Tuning a minibinder against a bacterial BPSL0067 family protein

The target is a bacterial protein of the BPSL0067 family, or possibly one domain of it. Its binding site spans strands and loops, mixing positively charged arginines and a lysine with prolines, polar residues and a glutamate.

Target sequence: MRGCVPPDAQTDVSSEHWAIIHMPGRNRKRYPANCVQIVATEKEARAGAKPAQRLFPAKVLGPSKSSEGQIIYYLVEWIASS

Starting minibinder, 65 residues: MSEALVREIARRAKERMKAKGLNDVDDFHDHAFAVKGKMAPGMSDMEFDDILSPIADEVEAELAS

Folding the sequences together gives this model.
Amino acid sequence: MRGCVPPDAQTDVSSEHWAIIHMPGRNRKRYPANCVQIVATEKEARAGAKPAQRLFPAKVLGPSKSSEGQIIYYLVEWIASS
Amino acid sequence: MSEALVREIARRAKERMKAKGLNDVDDFHDHAFAVKGKMAPGMSDMEFDDILSPIADEVEAELAS
Repeated sequence: MRGCVPPDAQTDVSSEHWAIIHMPGRNRKRYPANCVQIVATEKEARAGAKPAQRLFPAKVLGPSKSSEGQIIYYLVEWIASS
Repeated sequence: MSEALVREIARRAKERMKAKGLNDVDDFHDHAFAVKGKMAPGMSDMEFDDILSPIADEVEAELAS
């Protein structure tokens, strides 16, 4: 038995992700997890962009808990079109 | 009706943030989703956010005044 193991590489524990965000109004710093679809690649995020449906590609940080116990993602940056 | 329910959720979220001395519209959203989870768990978060968006604009204007 060894006393140390490498850190778990889980990406679901507050890490950066490519995502598609439902943004119905103004830009915000935090988004509820159910309004954020995590995808594997930047290309998948760009492919999911549907502005008419208020879906925009982004890089996010999370998942995290808000002070009210809601699962959220922080906006890192919006991904530019094309 | 859905808008009336969302407006009541928003009212309760404002009371919760006032009770904690919070004045940021992002905090309003956090509280609104927490209350939505209790009062309207069957409504999708995307539909809720669509209805909430213009109400959140009103709240932000109130906080800025």

At the start, the binder's helix 2 lies against the target's R28, K29, R30 and P32, while helix 3 meets the target's H22, P24, R26, R28, N34 and C35. Helix 1 reaches the target's E68. Every structure and outcome here reflects a computer model's view of the interface rather than a laboratory measurement. Each design makes substitutions in the current lead, the best binder up to that point.

1. M46→A + D50→V is predicted to be a large regression from the starting design. Both positions are in the binder's helix 3, where M46 rests against the target's H22 and C35, and D50 hydrogen bonds to that same histidine. Alanine lacks methionine's reach and valine's side chain cannot hydrogen bond, so either could be responsible. The model finds no reliable placement for this binder.

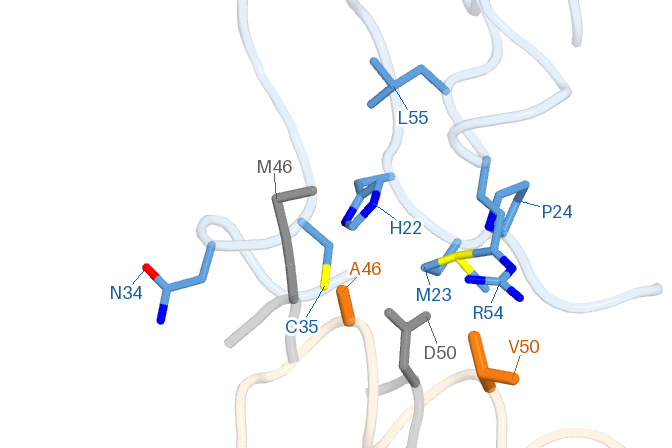
M46→A + D50→V near the target's H22, P24, N34 and C35, with old side chains in gray, new ones in orange and target residues in blue. Dashes in these pictures mark polar contacts in a single prediction; a bond that most other predictions lack is treated as absent in the text.

2. For the D45→H + M46→L design, predicted binding strength shrinks sharply. In the current lead, the binder's D45 hydrogen bonds to the target's N34, beside the M46 contact. Histidine changes the size and charge of one residue, while leucine keeps the other hydrophobic but makes it branched. Either might spoil the fit, though the new complex is too uncertain to show how.

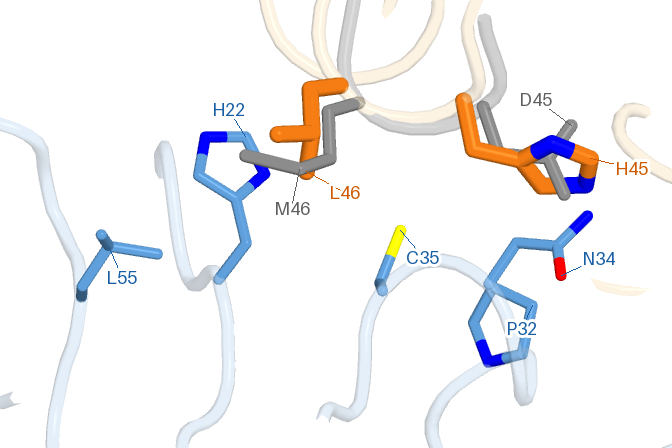
D45→H + M46→L beside the target's H22, P32, N34 and C35.

3. For H31→E + D45→V, the model expects binding to fall steeply. H31, in the binder's helix 2, hydrogen bonds to the target's E68, and a glutamate there would face a like charge. Valine at 45 would also give up the hydrogen bond to the target's N34. Both are plausible costs, but no convincing bound arrangement emerges.

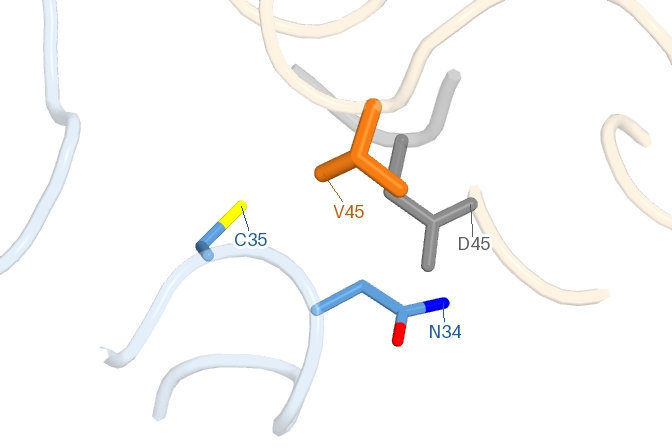
D45→V next to the target's N34 and C35.

4. Were the binder to take on D26→A + M46→T, the predicted result would be a large loss of binding. Its D26, in helix 2, lies along the target's K29 and R30 and hydrogen bonds to the backbone there. Alanine removes the carboxylate, and threonine at 46 is probably too short to replace methionine. The binder's position becomes uncertain, and the two effects cannot be separated.

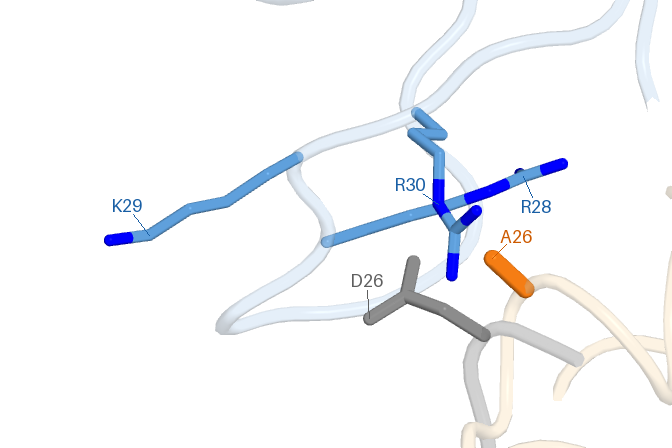
D26→A alongside the target's R28, K29 and R30.

5. R16→E + D30→K is expected to weaken binding greatly. The binder's R16, in helix 1, forms a salt bridge with the target's E68, and its D30, in helix 2, forms one with the target's R30. Reversing these charges would presumably turn attraction into repulsion. The model cannot place this design with confidence, and the starting sequence remains the current lead.

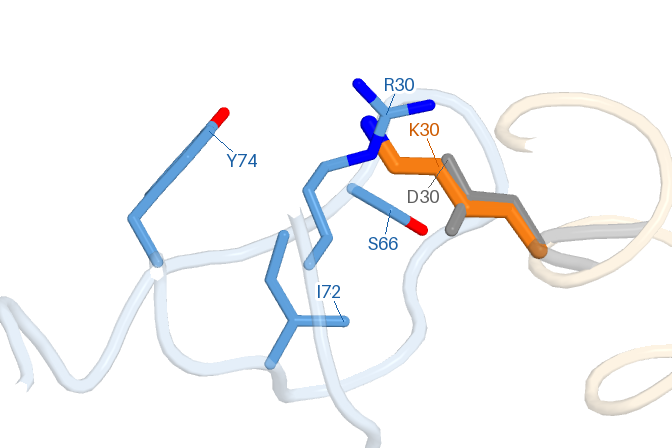
D30→K laid onto the earlier design's pose, near the target's R30, S66, I72 and Y74.

6. In the model, D57→N neither helps nor hurts binding appreciably. The binder's D57, in helix 3, makes a salt bridge with R26 in a target loop, whereas neutral asparagine only grazes it. Elsewhere, the binder's F33 gains contact with the target's Q70. That gain may compensate, or the bridge may be worth little. The substitution is not kept.

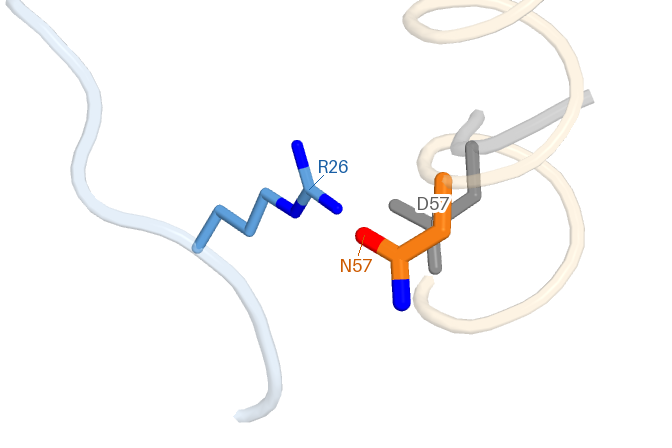
D57→N beside the target's R26.

7. D57→E is a predicted improvement on the current lead. Glutamate keeps the salt bridge to the target's R26 and also lies against that residue. Its extra methylene group probably supplies the reach for this closer fit while preserving the complementary charge. E57 is carried forward.

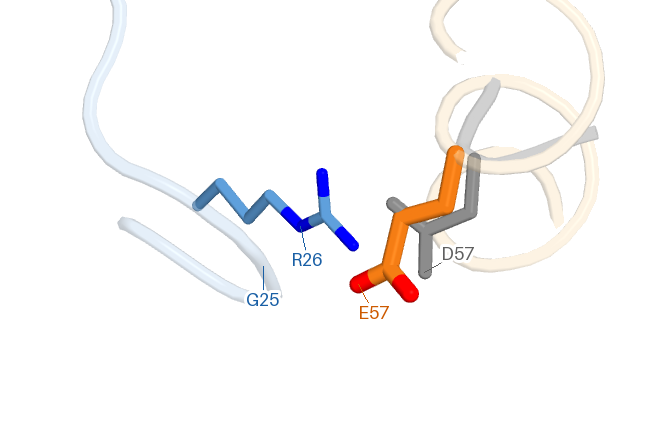
D57→E beside the target's G25 and R26.

8. With D26→Y + F33→H, computed binding strength drops a long way. In the current lead, the binder's D26 hydrogen bonds to the backbone of the target's K29 and R30, and its F33, also in helix 2, sits against the target's P32 and Q70. Tyrosine may be too bulky for the first job and histidine too polar for the second, but there is no dependable structure to check.

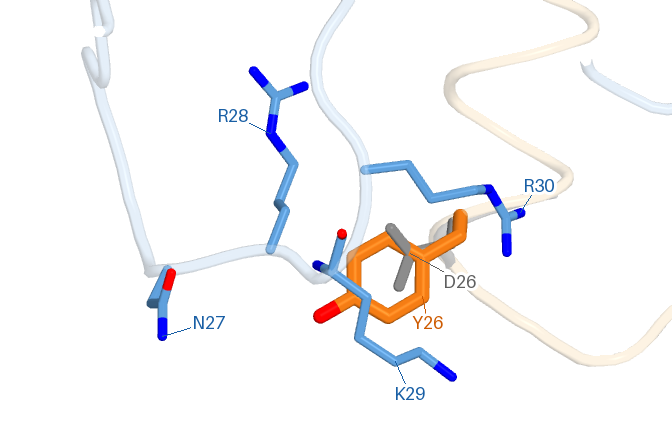
D26→Y laid onto the earlier design's pose, near the target's N27, R28, K29 and R30.

9. For F33→N, the model expects binding to fall sharply, and it no longer settles on a bound position. This time the binder's F33 changes alone. Aromatic rings stack well against proline, and a small polar amide probably cannot replace the surface that phenylalanine offers the target's P32 and Q70.

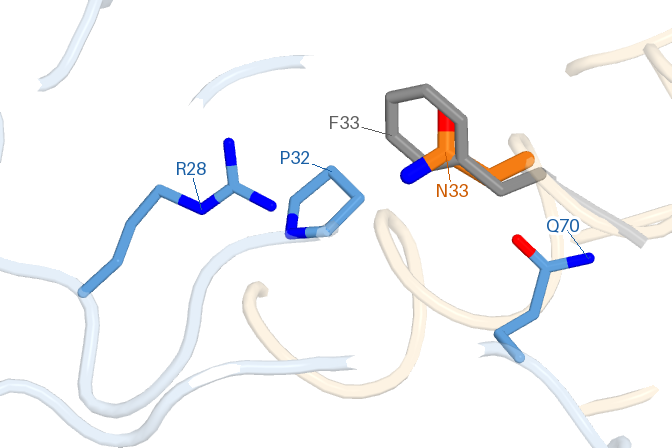
F33→N among the target's R28, P32 and Q70.

10. Giving the binder M46→Q would bring a predicted loss of binding. Glutamine still leans on the target's H22 but loses methionine's contact with the target's C35. The two side chains are similar in length, which suggests that the cysteine is better matched by a nonpolar thioether than by an amide.

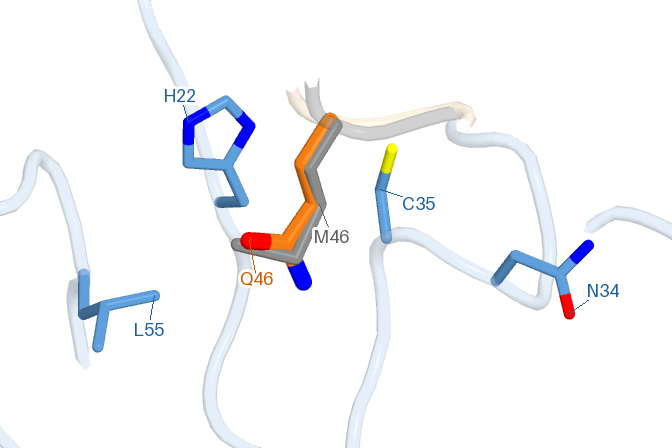
M46→Q near the target's H22, N34, C35 and L55.

11. D45→V + M46→Q is expected to weaken binding severely, leaving no trustworthy model of the complex. Because M46→Q alone does less harm to the same lead, the extra damage points to D45→V. The likely reason is that valine cannot keep aspartate's hydrogen bond to the target's N34.

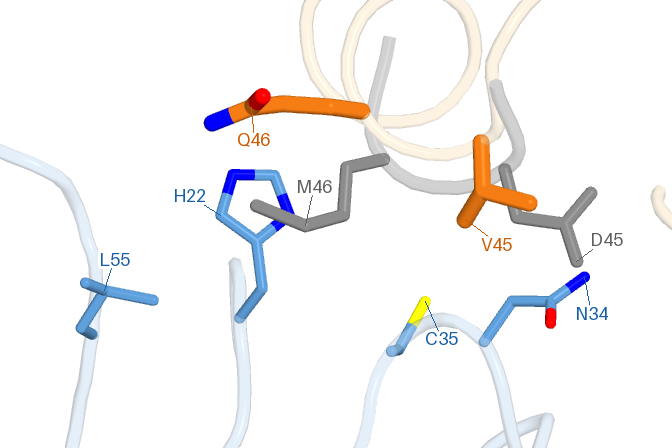
D45→V + M46→Q near the target's H22, N34, C35 and L55.

12. When modelled, D26→E + S53→E hurts binding. The binder's longer E26 keeps a hydrogen bond to the backbone of the target's K29 but loses hold of R30. In helix 3, where the binder's S53 touches the target's P24, E53 extends to G25 and R26, hydrogen bonding and pairing charges with the arginine. Meanwhile the binder's E57 loses the target's R26, and its D24 loses the target's K29. These losses seem to outweigh the gains, which include a salt bridge from the binder's D50 to the target's R54, but neither substitution can be singled out.

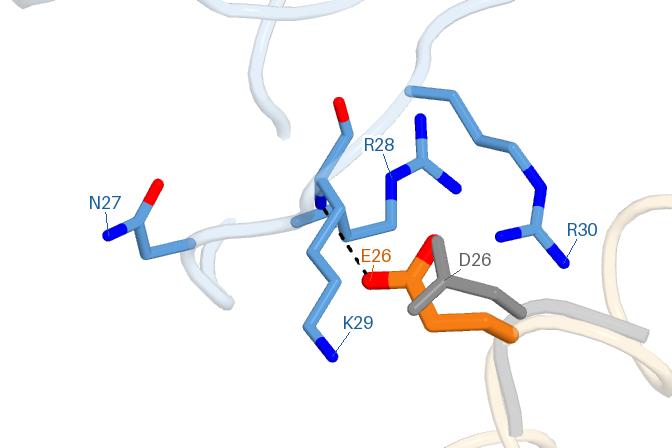
D26→E alongside the target's N27, R28, K29 and R30.

13. A34→D is a predicted regression from the current lead. The binder's A34, in helix 2, nestles against the target's Q70, while aspartate presses close to the target's negatively charged E68. Repulsion is the likely cost, and a new backbone hydrogen bond between the binder's D30 and the target's Q70 does not appear to offset it.

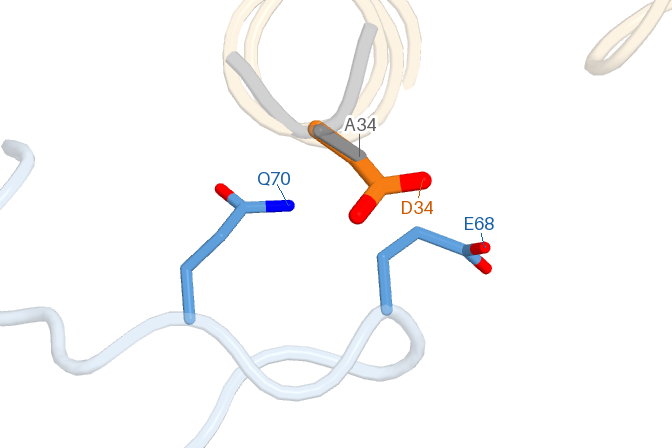
A34→D near the target's E68 and Q70.

14. For the F33→D design, predicted binding strength shrinks drastically, and the binder's placement is unresolved. Aspartate puts a small charged group where the ring covered the target's P32 and Q70. Together with the asparagine result, this suggests that the position needs a large nonpolar surface.

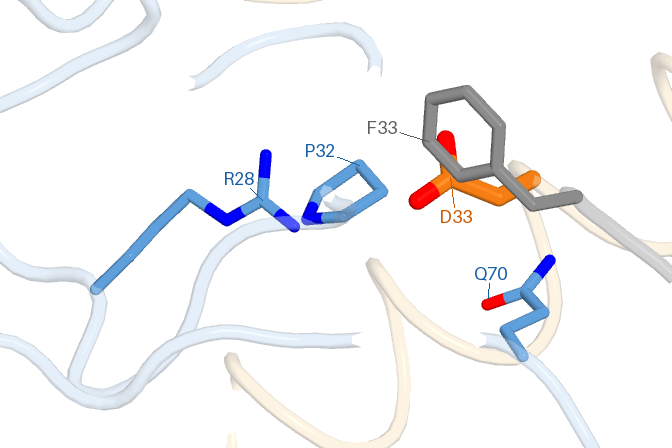
F33→D among the target's R28, P32 and Q70.

15. For M46→R, the model expects binding to fall. Like glutamine, arginine stays in contact with the target's H22 and loses C35. Length alone therefore seems insufficient at this binder position, and methionine's nonpolar end probably matters.

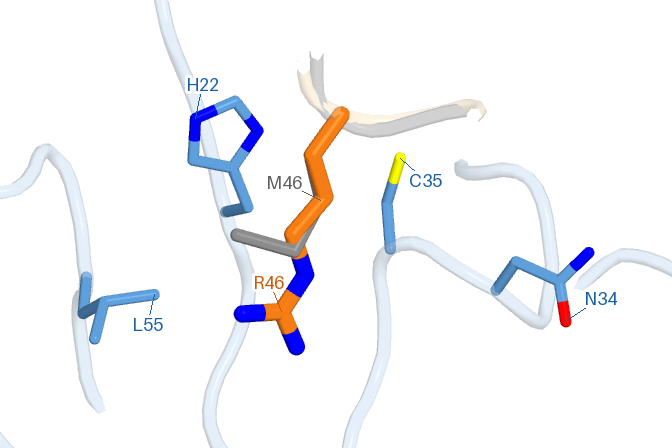
M46→R near the target's H22, N34, C35 and L55.

16. Were the binder to take on D24→E + E47→D, the result would be an improvement in predicted binding. D24, in a binder loop, has a salt bridge with the target's K29, which E24 only brushes. Position 47, in helix 3, has no lasting target contact before or after. These contacts do not explain the gain, and both substitutions pass into the current lead together.

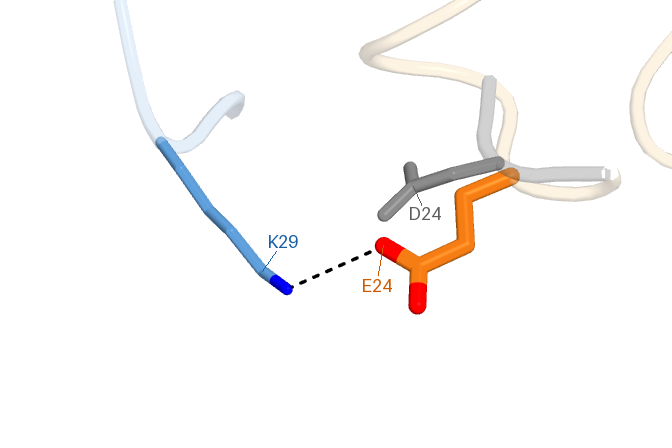
D24→E beside the target's K29.

17. E57→D is expected to weaken binding. In the current lead, the binder's E57 rests against the target's R26 without a salt bridge. Aspartate restores the bridge but gives up the packing, and the binder's D50 gains a bridge to the target's R54. As designs 6 and 7 also suggest, close contact with R26 seems to count for more here than charge pairing alone. E57 stays.

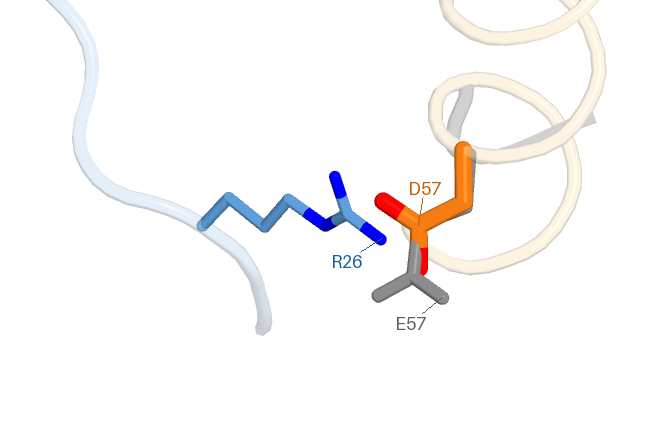
E57→D beside the target's R26.

18. In the model, G37→S + S53→A helps binding. In the binder's helix 2, G37 has no consistent target contact, while S37 just skims the target's Q70, and the nearby binder residue A34 regains its contact with Q70. A53 touches the target's P24 as serine did. Alanine may suit the nonpolar proline better, and both substitutions could steady their helices, but their contributions are not separated. Both are kept.

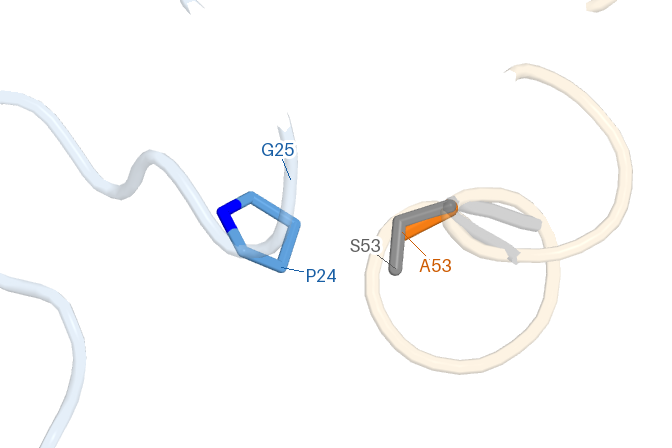
S53→A beside the target's P24 and G25.

Design 18 is the best overall, with predicted binding far better than that of the start. It carries D24→E + G37→S + E47→D + S53→A + D57→E. Its interface is modelled with confidence, and in this complex the binder's E24 does form a salt bridge with the target's K29.

Final sequence: MSEALVREIARRAKERMKAKGLNEVDDFHDHAFAVKSKMAPGMSDMDFDDILAPIAEEVEAELAS

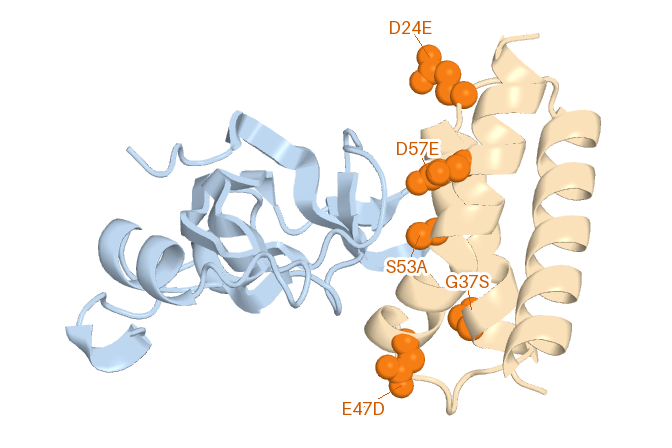
The whole final complex, with the target in pale blue, the binder in pale orange and side chains that differ from the start as orange spheres.

The predictions favor a binder that matches this target's charges locally. Acidic binder residues meet the basic stretch of the target: E24 pairs with K29, D27 and D30 with R30, D49 with R28, and E60 with R26. The target's E68 calls for different partners, supplied by the binder's R16, K20 and H31. Hydrogen bonds add definition, from the binder's D26 to the target's K29 and R30 backbone, and from its H29, D45 and D50 to the target's R28, N34 and H22, respectively. Most of these positions change only in pairs or not at all, so their individual weights are uncertain.

The clearest preferences concern packing. The model favors aromatic F33 over the target's P32, flexible nonpolar M46 across the target's H22 and C35, and an E57 long enough to lie against the target's R26. Small side chains at binder positions 34 and 53 sit well against the target's Q70 and P24.

The predictions argue against small polar residues at binder position 33, polar or charged replacements at 46, and an acid at 34 beside the target's E68. With less certainty, they also discourage replacing the binder's D26 or D45, or reversing its paired charges. A new salt bridge is not enough to recommend a substitution if it comes at the expense of existing packing.